The target was an ATP-grasp target RiPP from Streptomyces, possibly one domain of it.

Target sequence: MISHVTIDQRDVTYDPRAEQAALPVTIHHRDGVTQPSVLVMDPGQMELYAIQLEQAIAKRKASREAVVR

Starting nanobody, numbered sequentially along the chain: QVQLQESGGGLVQAGGSLKLSCTASGLISSIYYMGWFRQIARKKREFVASIFTSSGTTNYLDSVKGRFIISRDDAKNTLYLQMNSLKPEDTAVYYCAAIARPSSGSGIYVWSYWGQGTQVTVSS

Every structure and outcome here came from computation, and none was measured in an assay.

The first mutant combined p.Ser54Glu in CDR2 with p.Arg101Lys in CDR3. Predicted affinity class against the starting design: compromised. Glu54 traded serine's hydrogen bond to target Asp15 for a backbone bond to target Arg17, while Lys101 lost arginine's bond to target Gln20. Binder Tyr33 also let go of target Thr13 and Val38. An acid beside Asp15 may have been unwelcome, and the starting design remained the running best.

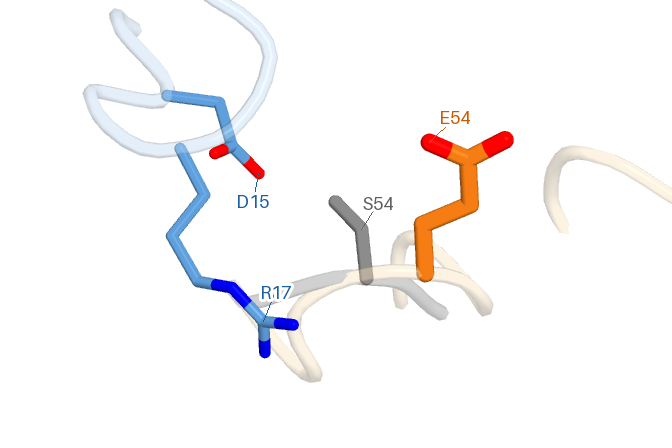
Close-up of p.Ser54Glu with target Asp15 and Arg17, with the old side chain gray, the new one orange and target residues blue. In every panel, a dashed line is a polar contact in that particular model; the text goes by what most predictions agree on, which may be fewer bonds.

In this model, p.Ser55Gly with p.Ile108Leu appeared to leave the binder no better or worse at binding. Gly55 lost serine's packing against target Pro16 but still bonded to target Asp15 through its backbone. In CDR3, Leu108 rested on target Ile27 and Ser37 instead of Leu39, plausibly an even exchange of contacts. Neither replacement was kept.

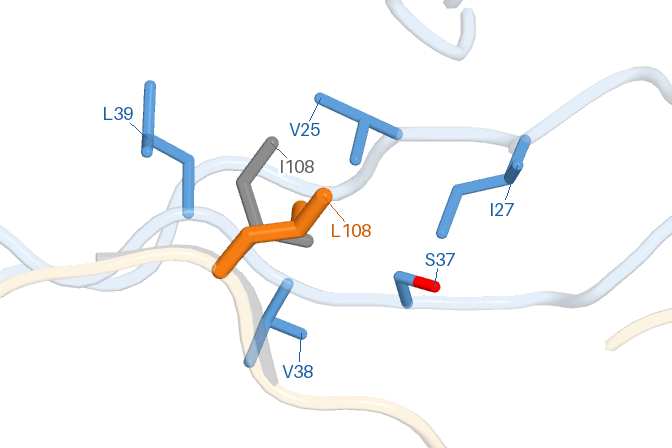
Close-up of p.Ile108Leu with target Val25, Ile27, Ser37, Val38 and Leu39.

After p.Phe52Pro and p.Tyr109Asp, the binder was predicted to bind far more loosely. No reliable complex emerged. Phe52 had covered target Thr13, Asp15 and Ala22, while Tyr109 had paired backbones with target Val38 and lain against Val40. Losing either ring could have been costly, and the mutant was dropped.

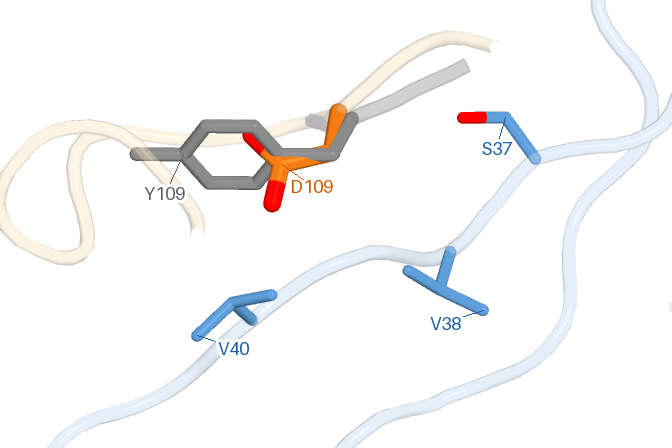
Close-up of p.Tyr109Asp with target Ser37, Val38 and Val40.

Predicted affinity class for p.Phe52Trp with p.Pro102Phe: improved. Trp52 hydrogen-bonded to target Thr13 and spread over Asp15, Gln20, Ala21 and Ala22, and binder Ile108 gained contact with target Val5. Position 102 made no lasting contact before or after. The indole, with its broader face and NH donor, was the likelier cause, though it was not tested alone. This mutant became the running best.

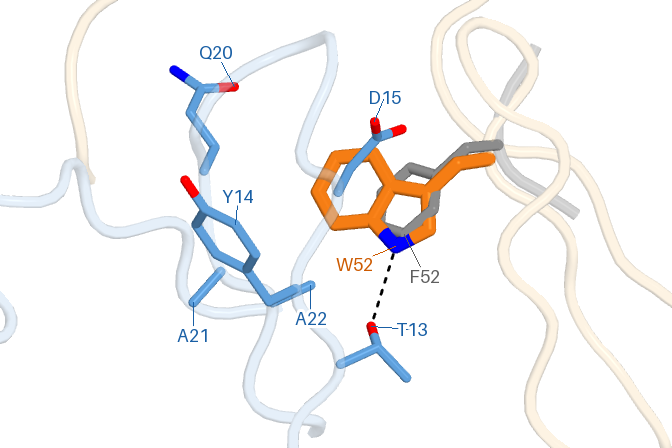
Close-up of p.Phe52Trp with target Thr13, Tyr14, Asp15, Gln20, Ala21 and Ala22.

In this model, p.Ser55Asp with p.Ile108Val appeared to leave the binder much worse at binding. The pair was discarded, having given no dependable pose. Aspartate put a negative charge where serine had bonded to target Asp15, and valine shortened a side chain that had reached target Val5, Ile27 and Leu39. Repulsion and lost packing were both plausible.

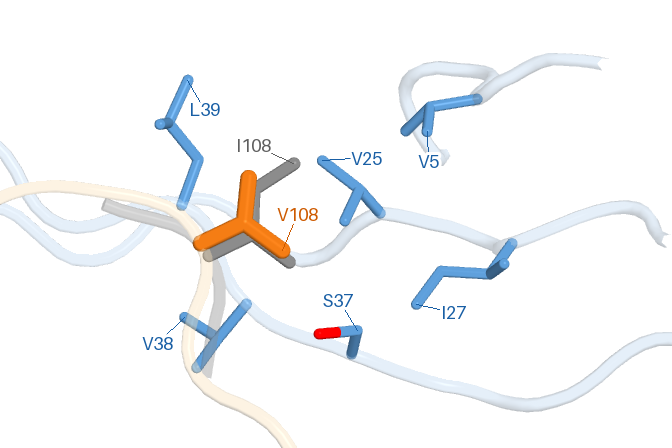
Close-up of p.Ile108Val with target Val5, Val25, Ile27, Ser37, Val38 and Leu39.

After p.Ser106Asp and p.Trp111Phe, both in CDR3, much weaker binding was expected. Ser106 had hydrogen-bonded to target Gln45, and Trp111 had paired backbones with target Pro36 while covering it and Ser37. The mutant could not be placed with confidence, so what became of those contacts was unknown. It was set aside.

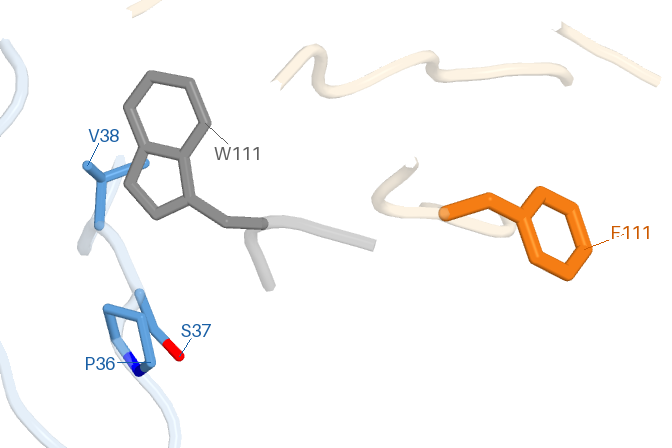
Close-up of p.Trp111Phe, laid onto the earlier design's pose, with target Pro36, Ser37 and Val38.

Predicted affinity class for p.Tyr32Phe with p.Gly107Tyr: essentially unaltered. In CDR1, removing the hydroxyl cost position 32 its bond to target Gln20, and the ring moved from target Ala18 to Val40. Tyr107 preserved the backbone bond to target Val40 and both packed against and bonded to Gln45, which binder Ser106 released. Gains and losses seemed to cancel, and the running best stood.

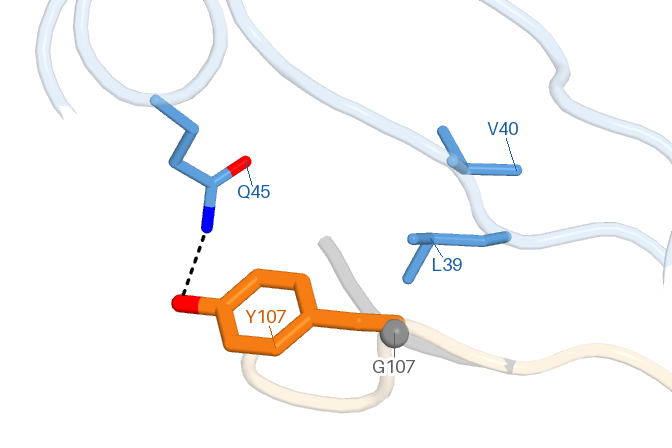
Close-up of p.Gly107Tyr with target Leu39, Val40 and Gln45.

In this model, p.Ile99Phe with p.Tyr109Ile appeared to leave the binder far worse at binding. No credible pose was found, and neither replacement was retained. The original CDR3 residues had lain on one target strand, Ile99 against Val38 and Tyr109 against Val40. Phenylalanine may have crowded the first site, or isoleucine may have poorly replaced a flat ring at the second.

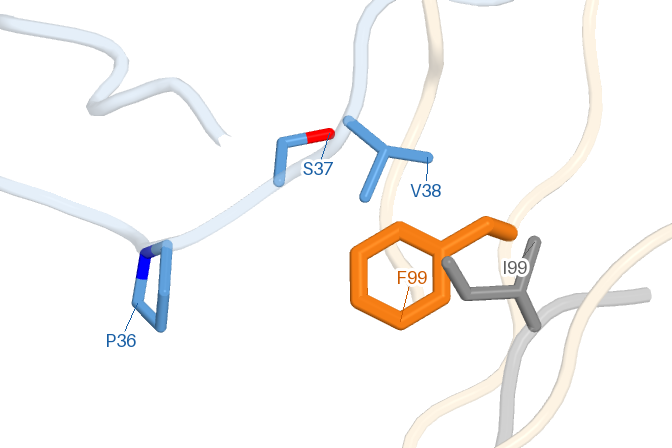
Close-up of p.Ile99Phe with target Pro36, Ser37 and Val38.

After p.Ser55Pro and p.Ser106Arg, the binder was predicted to bind much more loosely. Arg106 formed a salt bridge with target Asp42 and leaned on Gln45. However, Pro55, which had neither a hydroxyl nor a backbone NH to donate, lost the bond to target Asp15, and neighboring Ser54 lost its backbone bond to target Arg17. The salt bridge apparently could not offset the disturbance to CDR2, and the mutant was dropped.

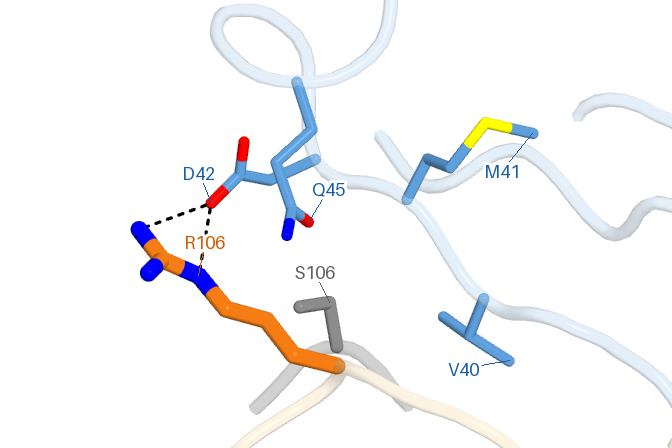
Close-up of p.Ser106Arg with target Val40, Met41, Asp42 and Gln45.

Predicted affinity class for p.Tyr32Gln with p.Ile108Gln: severely compromised. This mutant had no trustworthy pose and went no further. It removed the ring that had touched target Ala18 and bonded to Gln20, and offered a polar amide to target Val5, Ile27 and Leu39, a nonpolar patch that probably suited it poorly.

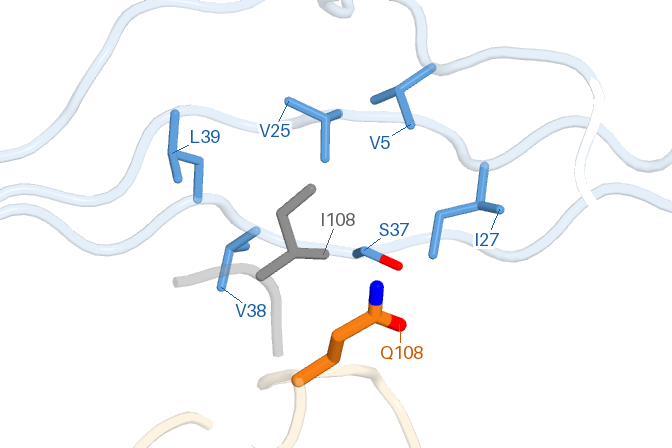
Close-up of p.Ile108Gln, laid onto the earlier design's pose, with target Val5, Val25, Ile27, Ser37, Val38 and Leu39.

In this model, p.Thr57Ser with p.Gly107Leu appeared to leave the binder much worse at binding. Position 57 in CDR2 went on grazing target Tyr14 and Pro16 but no longer reached Thr13. Leu107 kept the backbone bond to target Val40 and added packing on Leu39. Binder Ser106 again lost target Gln45, this time with no substitute bond from position 107. These small changes did not fully explain so large a drop, and the pair was rejected.

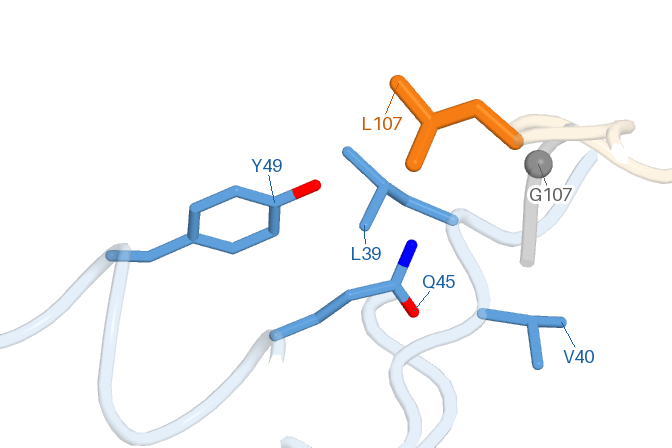
Close-up of p.Gly107Leu with target Leu39, Val40, Gln45 and Tyr49.

After p.Ser55Asp and p.Ser106Tyr, far looser binding was predicted. Asp55 left target Asp15 for a salt bridge with Arg10, and Tyr106 packed against target Gln45 without serine's hydrogen bond. The whole binder shifted: Tyr32 gained contacts, but Tyr33 lost target Val38, and framework Phe37 and Phe47 lost target Pro36 and Arg10, respectively. Charge repulsion at Asp15 may have driven the move. The running best was unchanged.

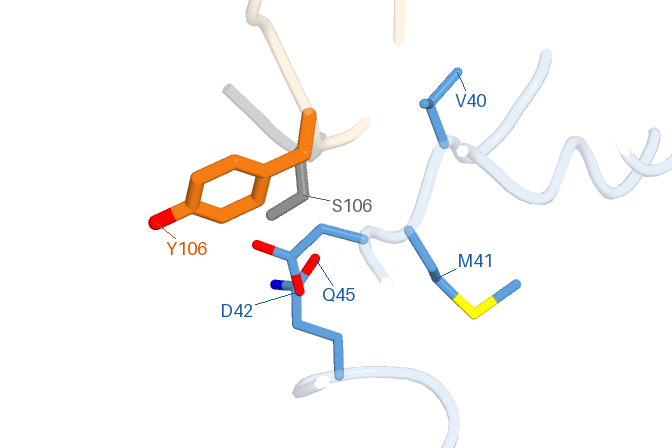
Close-up of p.Ser106Tyr with target Val40, Met41, Asp42 and Gln45.

Predicted affinity class for p.Ser106Gly with p.Val110Thr: improved. Gly106 gave up the bond to target Gln45 and only brushed it and Val40, suggesting that the bond was dispensable. Thr110, similar to valine in shape, stayed against target Gln35 and added a hydrogen bond to Ser37. That bond or a more flexible CDR3 could have explained the gain, and both replacements entered the running best.

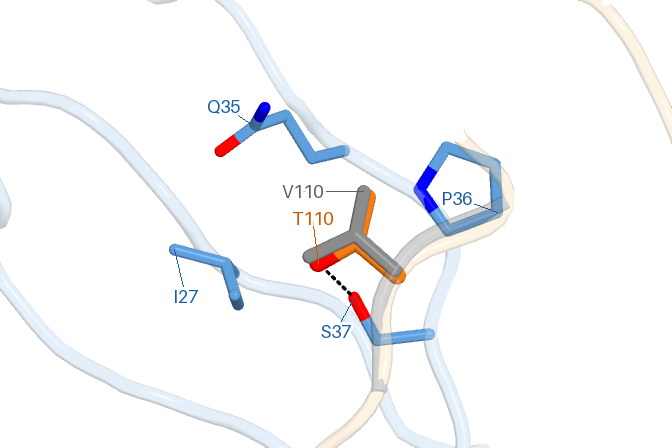
Close-up of p.Val110Thr with target Ile27, Gln35, Pro36 and Ser37.

In this model, p.Ser55Ile with p.Thr58Val appeared to leave the binder far worse at binding. Ile55 rested on target Asp15 and Arg17 without a hydrogen bond, and Val58 lost a faint contact with target Thr13. Binder Ser54 and Asn59 also lost their bonds to target Arg17 and Asp11. A bulky nonpolar group probably unsettled this polar edge, and the mutant was discarded.

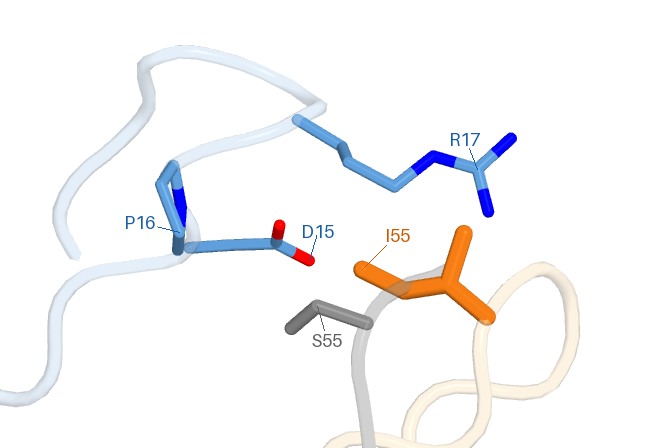
Close-up of p.Ser55Ile with target Asp15, Pro16 and Arg17.

After p.Thr57Ile and p.Trp111Tyr, the binder was predicted to bind more tightly. Where threonine had only skimmed the surface, the larger, nonpolar Ile57 packed against target Thr13 and Pro16. Tyr111 no longer covered target Ser37 but retained both packing and backbone bonding with Pro36, and binder Tyr33 gained target Ala22. Better filling at position 57 was a reasonable but unisolated explanation. This became the running best.

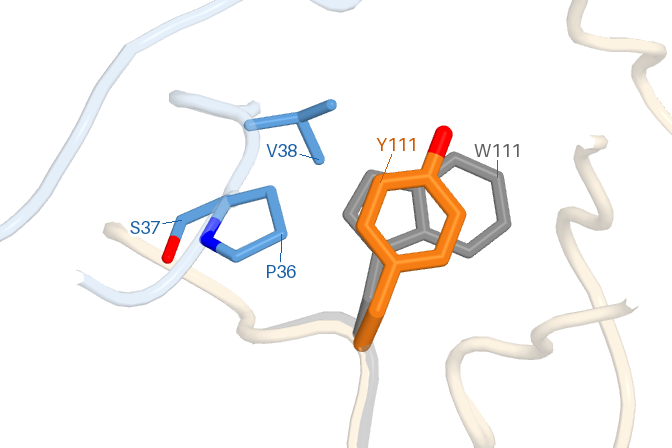
Close-up of p.Trp111Tyr with target Pro36, Ser37 and Val38.

Predicted affinity class for p.Trp52Phe with p.Thr110Val: compromised. Restoring these starting residues removed position 52's bond to target Thr13, its packing on Gln20 and Ala21, and position 110's bond to target Ser37. Binder Asn59 also lost its bond to target Asp11. The result supported keeping Trp52 and Thr110, without separating their contributions.

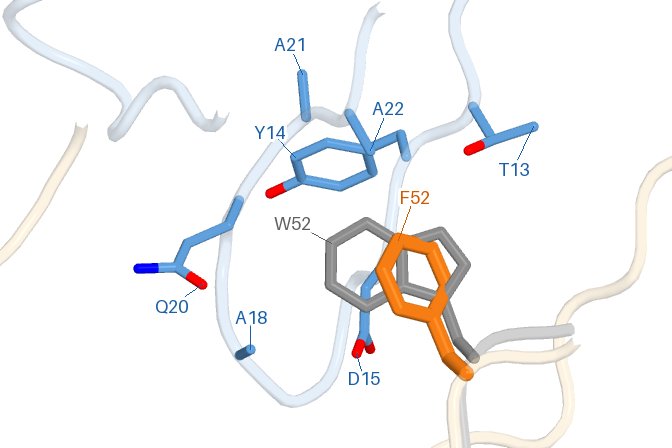
Close-up of p.Trp52Phe with target Thr13, Tyr14, Asp15, Ala18, Gln20, Ala21 and Ala22.

In this model, p.Thr110Arg with p.Tyr111Phe appeared to leave the binder much worse at binding. Arg110 lay against target Ile27, abandoning Gln35 and the bond to Ser37, while binder Tyr33 lost target Ala22. Phe111 held target Pro36 as tyrosine had. The long, charged arginine was thus the more obvious suspect, although both mutants containing Phe111 had fared badly. Neither replacement was kept.

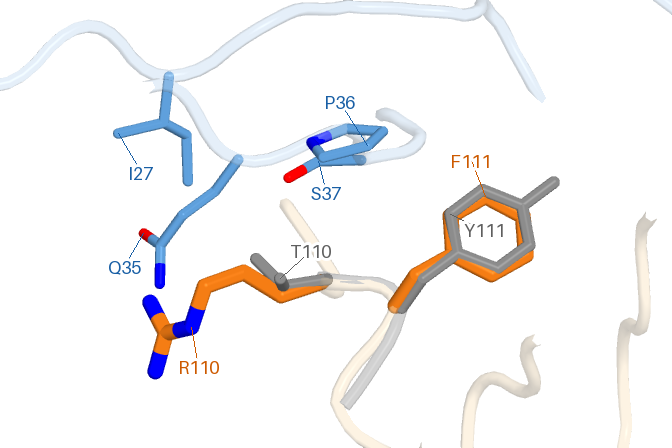
Close-up of p.Thr110Arg and p.Tyr111Phe with target Ile27, Gln35, Pro36 and Ser37.

After p.Tyr33Trp and p.Asn59Trp, much weaker binding was expected. Trp33 covered target Ala22 and Val38 as before, but Trp59 merely grazed target Asp11, losing asparagine's bond to that backbone and its packing on Thr13. Binder Phe47, Trp52 and Ser55 lost their links to target Arg10, Thr13 and Asp15, respectively. The added bulk may have pried CDR2 away, and the mutant was dropped.

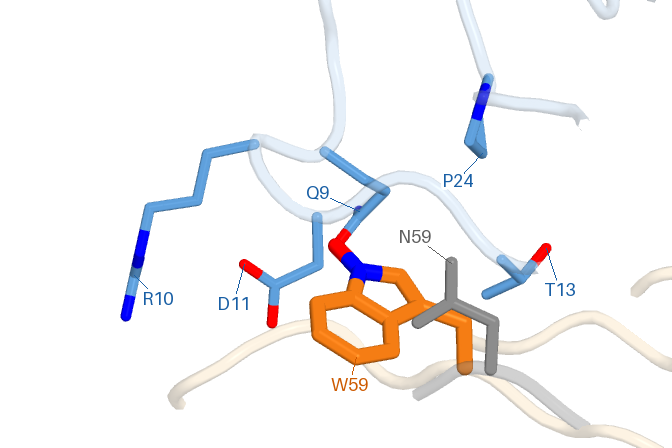
Close-up of p.Asn59Trp with target Gln9, Arg10, Asp11, Thr13 and Pro24.

Predicted affinity class for p.Gly106Asp with p.Tyr109Asp: severely compromised. No convincing complex formed, and the running best stood. Gly106 had lightly touched target Val40 and Gln45, while Tyr109 had lain along target Val38 and Val40. A short, charged side chain was probably a poor partner for those valines.

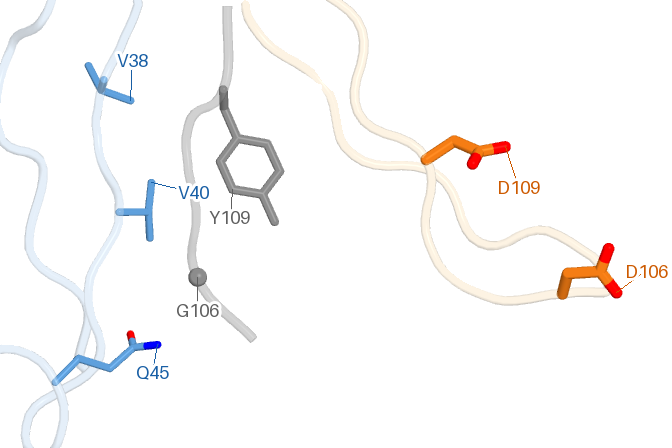
Close-up of p.Tyr109Asp and p.Gly106Asp, laid onto the earlier design's pose, with target Val38, Val40 and Gln45.

The best design overall carried p.Phe52Trp, p.Thr57Ile, p.Pro102Phe, p.Ser106Gly, p.Val110Thr and p.Trp111Tyr. It had a confidently modelled interface and was predicted to bind far better than the starting nanobody.

Final sequence: QVQLQESGGGLVQAGGSLKLSCTASGLISSIYYMGWFRQIARKKREFVASIWTSSGITNYLDSVKGRFIISRDDAKNTLYLQMNSLKPEDTAVYYCAAIARFSSGGGIYTYSYWGQGTQVTVSS

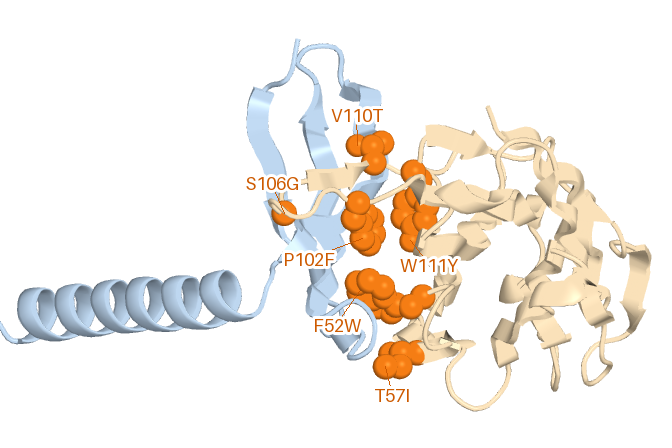
The whole final complex, with the target pale blue, the binder pale orange and side chains that differ from the start as orange spheres.

The predictions favored a binder that held two regions of the target, though paired replacements made each single-position preference an inference. In the first, CDR3 ran along the target strand, with the backbones of Gly107, Tyr109 and Tyr111 bonding to target Val40, Val38 and Pro36, respectively. The preferred side chains were isoleucine or leucine at 108 for the nonpolar patch, tyrosine at 109, a small hydroxyl-bearing residue at 110 for target Ser37, and tyrosine or tryptophan at 111. Binder Tyr33 and Ile99 supported target Val38, and framework Phe37 and Trp114 supported target Pro36.

In the second region, the predictions favored a broad ring with a hydrogen-bond donor at binder position 52, serine or glycine at 55 to bond with target Asp15, isoleucine at 57 against target Thr13 and Pro16, and Asn59 for the backbone of target Asp11, with framework Phe47 against target Arg10. They argued against acids at binder positions 54, 55, 106 and 109, proline or bulk at 55, large residues at 59, 106 and 110, and shorter or polar ones at 108. Neither new salt bridge rescued a mutant that had lost existing CDR2 bonds.